The target is an XRE family transcriptional regulator from Hymenobacter.

Target sequence: MLTAPATPLPAYDQAQVDKRFLVELDRLLQAGAFTSYREWGLTLGVNPNYVAAIAAGRYHCNLKLLYDTVRHFPGCDFNYVVFGSAIYARPEPKEAPKRALGRRTKAPIST

Starting binder sequence: VSIRELLELLAREFEGPEEAKEIIRRLLRFIRTEQHPRYFVELLRRDKWFRKSFEELVREWRRRR

Structure prediction before any mutation:
């Protein structure tokens, strides 16, 4: 028998999954797992503009995109993206990272 | 019911049961605790949109083979 979790499992919220995915991509970018969203897209064989499209709400992070990202970049936390704060003590993002909106700035340069 | 038994029952609900099992196995490689696989199975059972996303992944996997 599956043991019920201590708290109810929240409903699947695609908008929050999208934001958590973008947070993970930004974290990986800052950590140097890939040097640009272009590199990420080329590695997966997808259009890098998906990052900005997801940030704008025009596209969604589906399981294929997440699976391919985690497969190529193991630092991406599949469990955080899918389950969020239901399982993790990481805060839920309120908005997409600025880098994901396609407005690259000098922030990585200023450390 | 064990997590293995649940996965076997769940996989039979898809048009590619063996592909579904393999995808679940690969996704579960990233899950180190018994609680995470159970939450994954629960989402596949309860959430129509999550399940549809998984079905699309299974279909894409089948096309590659």
């Amino acid at each position: 028998m599956l043991t019920a979790p201590a708290t109810p499992l929240p409903a699947y919220d695609q908008a929050q999954v999208d934001k958590r995915f973008l947070v993970e991509l930004d974290r990986l970018l800052q950590a140097g797992a890939f040097t640009s969203y272009r590199e990420w897209g080329l590695t997966l064989g997808v259009n890098p503009n998906y990052v900005a499209a997801i940030a704008a709400g025009r596209y969604h992070c589906n399981l294929k995109l997440l699976y391919d990202t985690v497969r190529h970049f193991p630092g991406c936390d599949f469990n955080y993206v899918v389950f969020g704060s239901a399982i993790y003590a990481r805060p839920e993002p309120k908005e997409a990272p600025k880098r994901a909106l396609g407005r690259r700035t000098k922030a990585p340069i200023s450390t | 019911v064990s997590i293995r038994e649940l996965l076997e029952l769940l996989a039979r609900e898809f048009e590619g049961p063996e592909e579904a099992k393999e995808i679940i196995r690969r996704l579960l490689r990233f899950i180190r605790t018994e609680q995470h696989p159970r939450y994954f199975v629960e989402l596949l059972r309860r959430d129509k949109w999550f399940r549809k996303s998984f079905e699309e992944l299974v279909r894409e996997w089948r096309r590659r083979r």

Every structure and every verdict on binding here comes from computation, not measurement.

Problem: The first candidate changes the binder's L to I at position 27, in helix 2, where the leucine makes no lasting contact with the target. Can rearranging the same atoms matter?

Solution: The replacement is predicted to boost binding. I27 meets the target's Y67 and F78, probably because its shape fits better against these rings. Elsewhere, binder L43 leaves target L9, and binder D47 loses a hydrogen bond to the backbone of target Y12. This design becomes the parent, the best so far and the basis for further replacements.

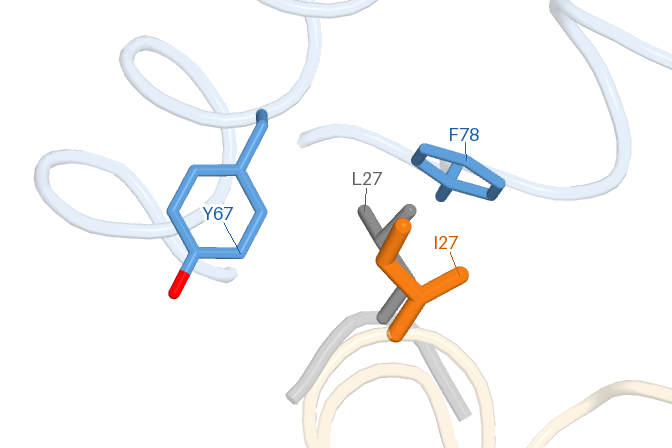
L to I at position 27 beside Y67 and F78, with the old side chain gray, the new one orange and target residues blue. Throughout, dashed lines are the polar contacts of just the one model drawn; some don't hold up in repeat predictions, and the text doesn't count them.

Problem: In helix 4, take F to L at position 50 and S to Q at position 53. F50 touches the target's Y12, L63 and V82, while S53 touches L63 and hydrogen-bonds to its backbone. What follows?

Solution: The pair comes out ahead in the prediction and is carried forward. L50 retains only Y12, but Q53 keeps the backbone bond, hydrogen-bonds to target Q14 and touches N62. Binder F40 also reaches L63. Glutamine's longer polar reach may help, though neither replacement can be credited alone.

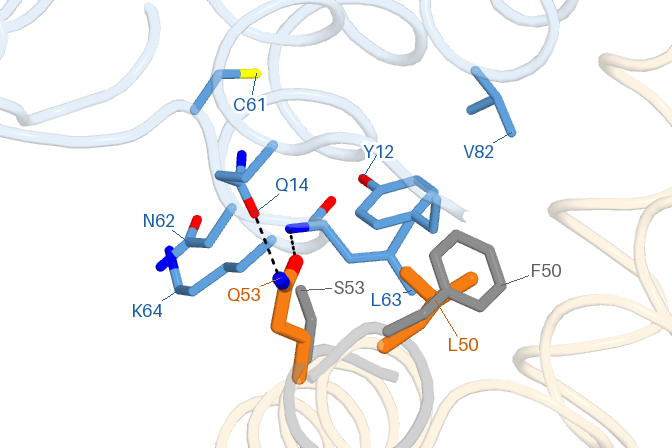
The replacements at positions 50 and 53, with target Y12, Q14, N62, L63 and V82.

Problem: The isoleucine at position 23, in helix 2, has no consistent partner on the target. What does I to F do here?

Solution: This candidate is expected to be a weaker binder, so the parent stays. F23 reaches target Y67, and binder L50 and Q53 gain contact with L63. Those additions do not explain the loss, although the bulky ring might strain the binder's own packing.

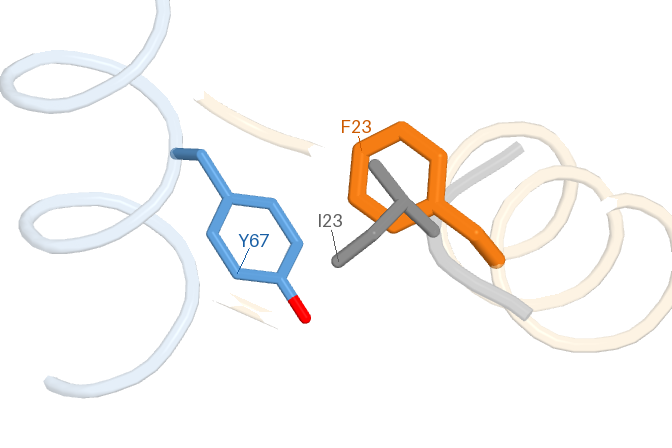
I to F at position 23, near target Y67.

Problem: F30, in helix 2, lies against the target's Y67, V70, R71 and F78, and E60, in helix 4, touches K64. How does F to L at position 30 fare with E to Q at position 60?

Solution: The result is a large predicted loss, with no reliable placement of the binder, and both are dropped. Leucine may cover too little of the patch under the ring, and glutamine gives up a negative charge beside a lysine. Either or both could be responsible.

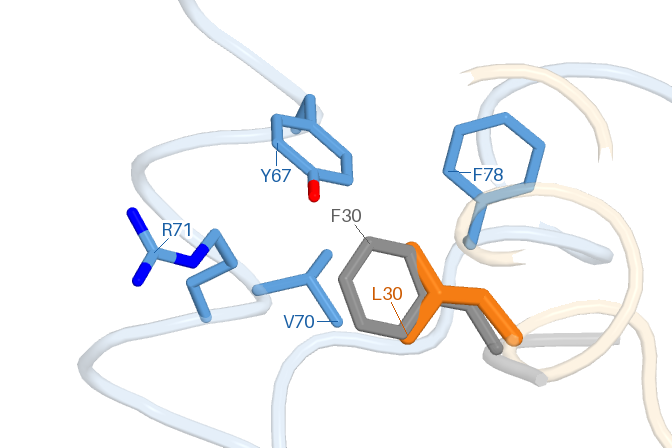
F to L at position 30, with target Y67, V70, R71 and F78.

Problem: Return to helix 4, where the parent's L50 rests against target Y12. What happens with L to H at position 50?

Solution: Histidine is predicted to diminish binding sharply, leaving the complex uncertain, so leucine stays. Both phenylalanine and leucine are accommodated here, which suggests that the site needs a nonpolar group. Histidine's ring nitrogens may be buried without hydrogen-bond partners.

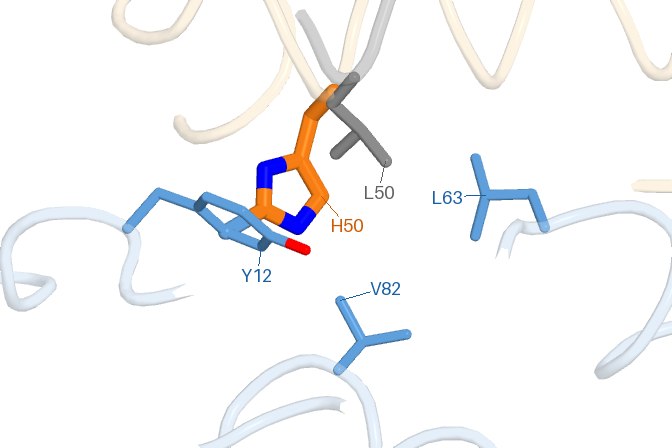
L to H at position 50, with target Y12, L63 and V82.

Problem: F40, in helix 3, contacts the target's L63, F78 and F83. What would you expect from F to D at position 40?

Solution: The candidate comes out far behind in the prediction and is discarded. No trustworthy arrangement of the chains emerges. Aspartate probably both leaves a gap and pays heavily for shedding water among these hydrophobic side chains.

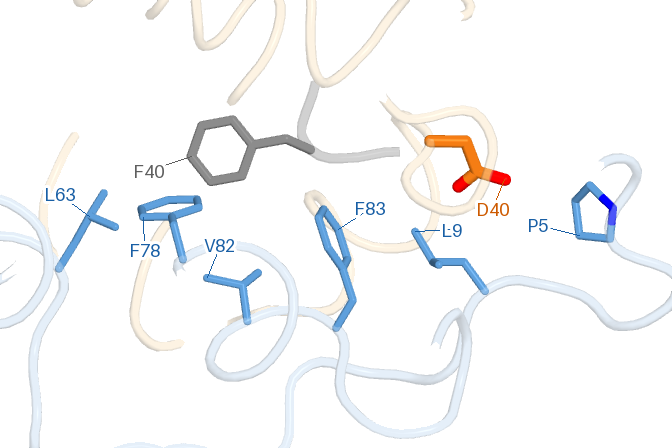
F to D at position 40, overlaid on the parent's pose, with target L63, F78, V82 and F83.

Problem: The binder's loop residue R32 forms a salt bridge with target D77. Its R64, in helix 4, sits near the target's similarly charged K64 and R71. What comes of R to L at position 32 with R to K at position 64?

Solution: A much weaker binder is expected, its position on the target unresolved, and the parent stands. Leucine cannot form the salt bridge, while lysine preserves the positive charge at 64. That makes position 32 the likelier cause, but the pairing prevents a firm conclusion.

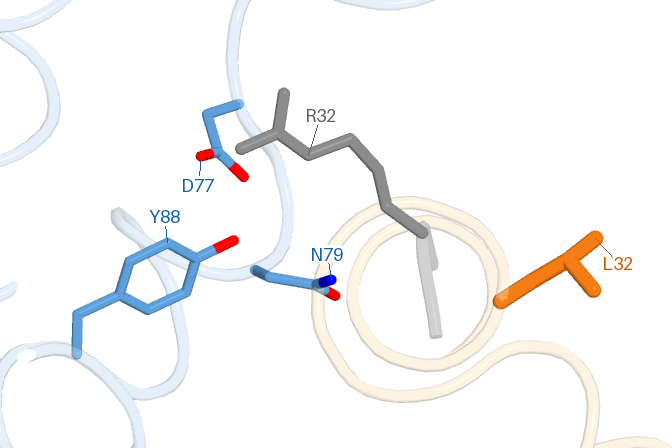
R to L at position 32, overlaid on the parent's pose, with target D77, N79 and Y88.

Problem: In helix 3, P37 makes no regular target contact, and L43 touches the target's Y12 and F83. What if we combine P to K at position 37 with L to M at position 43?

Solution: Together they give a predicted gain and form the new parent. K37 likewise stays clear of the target, while M43 keeps both partners and adds P10. Binder I31 loses touch with N79, and F40 with L63. Flexible methionine may fit better, or removing proline may steady the helix; this candidate cannot separate the two.

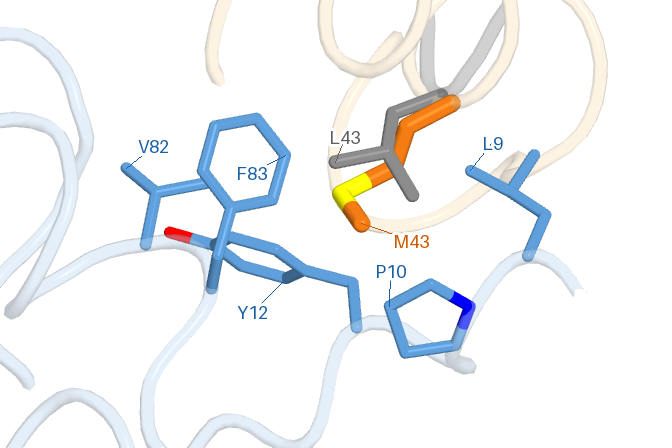
L to M at position 43, with target P10, Y12 and F83.

Problem: In this parent, the loop's R32 pairs with target D77 and hydrogen-bonds to Y88, while L57, in helix 4, touches L63 and K64. How about R to W at position 32 and L to Q at position 57?

Solution: The combination is predicted to diminish binding and is not kept. W32 lies against the target's N79, Y88 and R90 but lacks arginine's polar links. Q57 retains K64 and loses L63, which binder F40 regains. The cost could lie in the missing salt bridge, the lost hydrophobic contact at 57, or both.

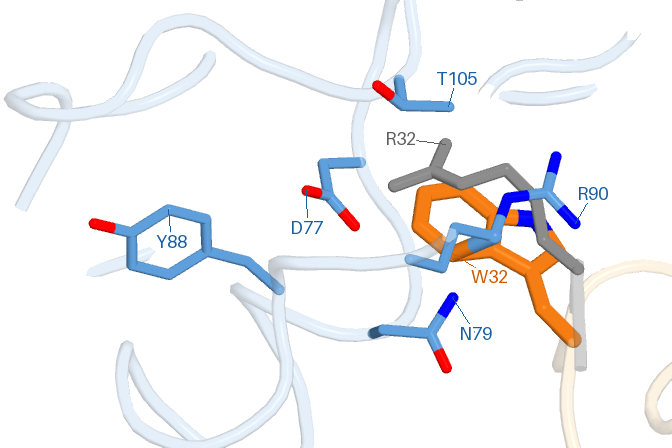
R to W at position 32, with target D77, N79, Y88 and R90.

Problem: F54, in helix 4, leans on target L63. What is the effect of F to G at position 54?

Solution: The predicted loss is large, and the binder finds no dependable docked position. F54 stays. Glycine removes the side chain covering L63 and tends to loosen helices, so both the interface and the fold may suffer.

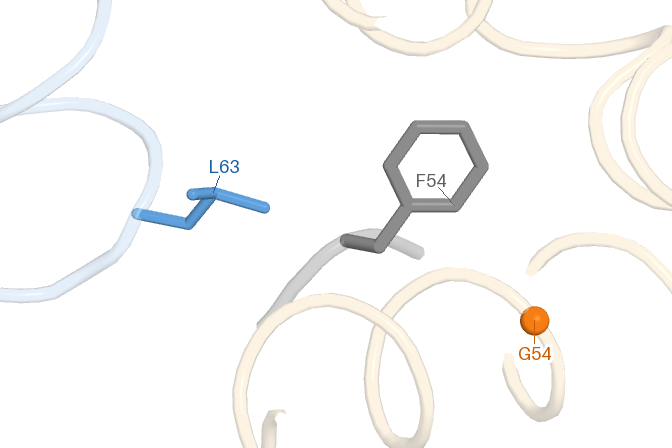
F to G at position 54, overlaid on the parent's pose, beside target L63.

Problem: L57, in helix 4, still contacts the target's L63 and K64. Where does L to M at position 57 lead?

Solution: We get what is expected to be a stronger binder, and it takes over as parent. M57 keeps both contacts and extends to Y67, while binder L50 picks up L63. The longer, unbranched side chain seems to span this surface while remaining nonpolar.

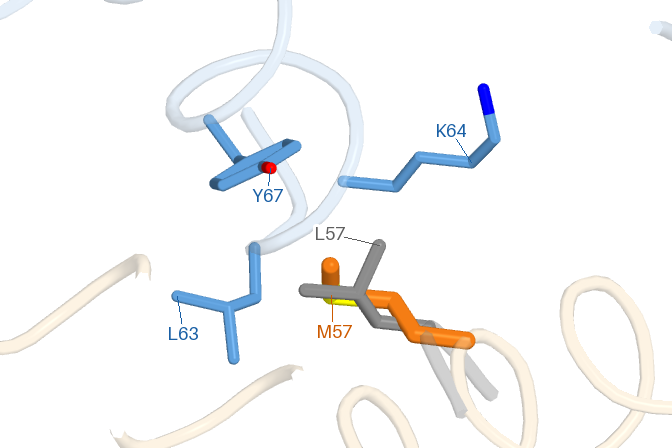
L to M at position 57, with target L63, K64 and Y67.

Problem: R26, in helix 2, lies alongside target Y67. How does the design respond to R to V at position 26?

Solution: The prediction is essentially unchanged, and the parent keeps arginine. V26 also touches Y67, suggesting that this contact needs neither a long side chain nor a positive charge.

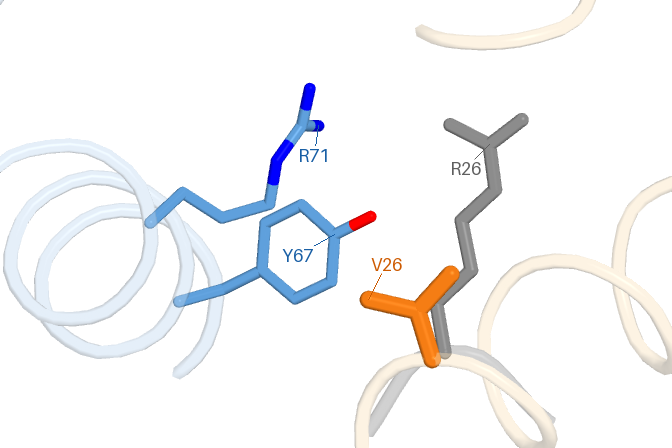
R to V at position 26, with target Y67 and R71.

Problem: M57, in helix 4, spans the target's L63, K64 and Y67. What does M to E at position 57 bring?

Solution: Glutamate comes out well behind in the prediction, so methionine remains. E57 touches only target N62 and forms no salt bridge with K64. Binder R32 gains N79 and F40 gains V82, but I27 loses Y67, F40 loses F78, and Q53 loses its bond to Q14. A charge seems to unsettle a site that prefers leucine or methionine, consistent with the earlier glutamine candidate.

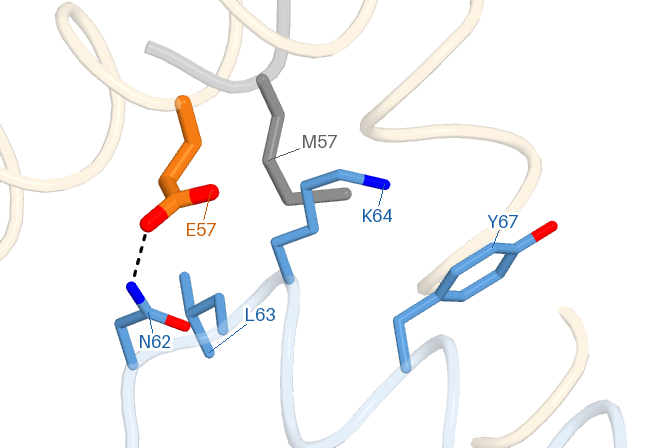
M to E at position 57, with target N62, L63, K64 and Y67.

Problem: Y39, in helix 3, touches target F83. What do you make of Y to H at position 39?

Solution: Predicted binding stays about level, and the replacement is not adopted. H39 keeps F83 and adds L9. This site appears more tolerant of a polar ring than position 50, perhaps because it is less enclosed.

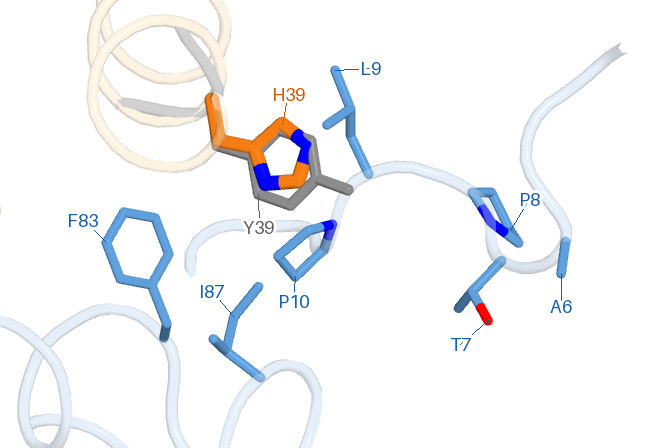
Y to H at position 39, with target L9, P10 and F83.

Problem: Consider helix 4 again, where F54 contacts target L63. What about F to L at position 54?

Solution: The two designs are roughly tied in the prediction, so F54 is retained. L54 maintains the L63 contact, and binder F40 adds V82. Taken with glycine, this suggests that the position needs hydrophobic bulk but not necessarily a ring.

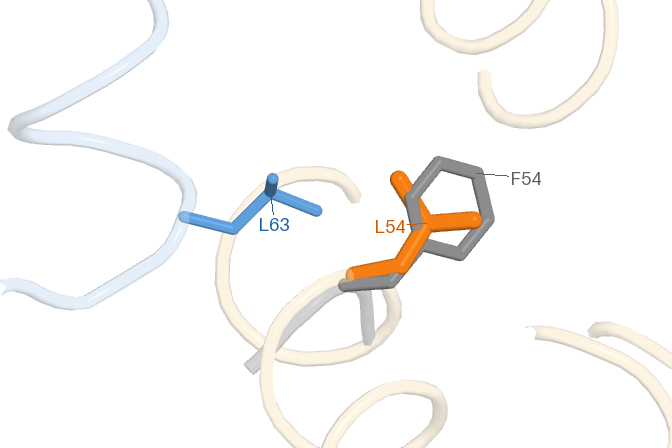
F to L at position 54, beside target L63.

Problem: In helix 3, E34 has no persistent target contact, and Y39 meets target F83. What results from E to D at position 34 with Y to I at position 39?

Solution: There is no clear predicted change, and neither is carried forward. D34 stays off the target, I39 touches P10 and F83, and binder F40 adds V82. Position 39 again looks permissive, unless the two replacements offset each other.

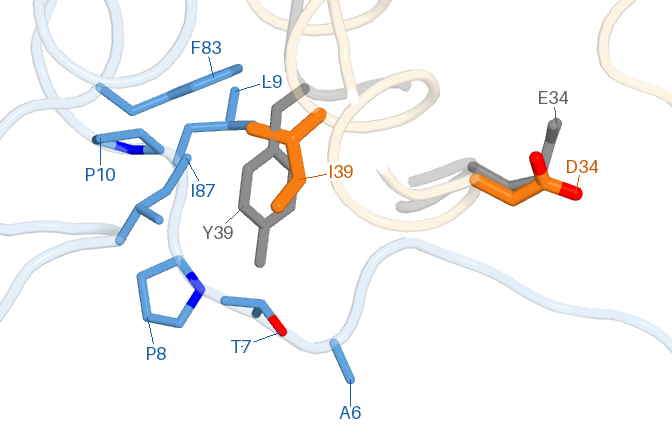
The replacements at positions 34 and 39, with target L9, P10, F83 and I87.

Problem: H36, in helix 3, touches target I87. How does H to W at position 36 compare?

Solution: Tryptophan is predicted to boost binding and is kept. W36 holds I87 and adds P10, F83 and A86, its broad ring probably covering nonpolar surface beyond histidine's reach. Binder Y39 gives up F83, while F40 gains V82 and R32 gains contact and a backbone hydrogen bond with N79.

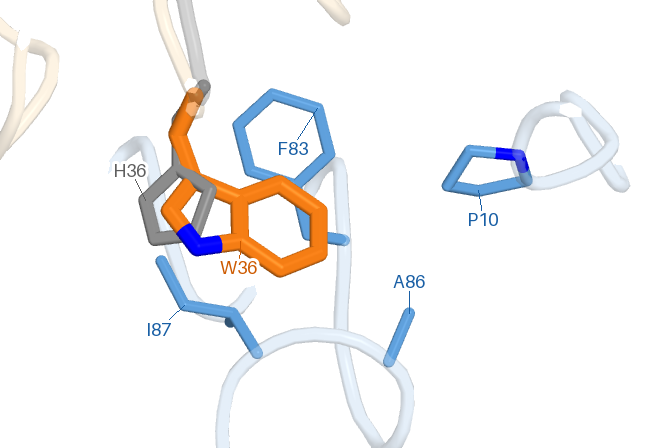
H to W at position 36, with target P10, F83, A86 and I87.

That candidate is the best overall, with a confidently modelled interface and far stronger predicted binding than the start. It carries the replacements I27, W36, K37, M43, L50, Q53 and M57.

Final binder sequence: VSIRELLELLAREFEGPEEAKEIIRRILRFIRTEQWKRYFVEMLRRDKWLRKQFEEMVREWRRRR

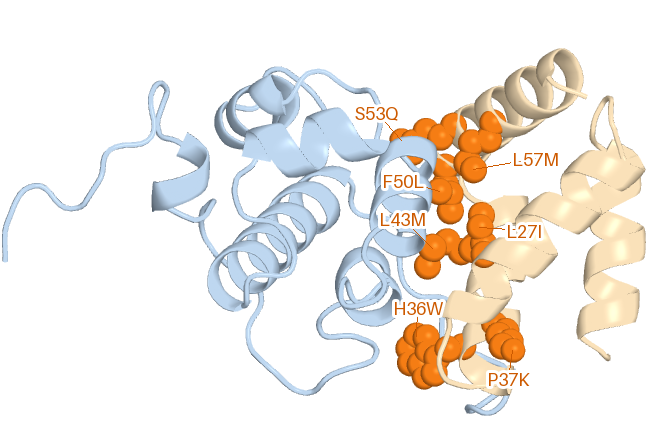
The whole final complex, with the target pale blue, the binder pale orange and side chains that differ from the start as orange spheres.

The predictions favor a binder that covers this target's hydrophobic surface with well-fitted nonpolar side chains. In helix 2, binder I27 and F30 meet the target's Y67 and F78. In helix 3, a large aromatic at 36 and a hydrophobic residue at 40 gather around target F83, joined by M43. In helix 4, nonpolar residues at 50, 54 and 57 surround target L63, with leucine or phenylalanine serving at 54 and methionine preferred at 57.

The favored designs also retain polar partners: binder Q53 for target Q14 and the L63 backbone, E60 for target K64, and R32 beside N79 and Y88, although its D77 salt bridge is absent from the final model. Evidence for positions 30, 32, 37, 43, 53 and 60 comes only from paired replacements, so their individual preferences are less certain. Positions 26 and 39 appear to allow some variety.

The predictions argue against acidic residues at 40 or 57, histidine at 50, glycine at 54 and phenylalanine at 23. Extra contacts alone do not ensure a predicted gain; the side chain has to suit the shape and polarity of its site.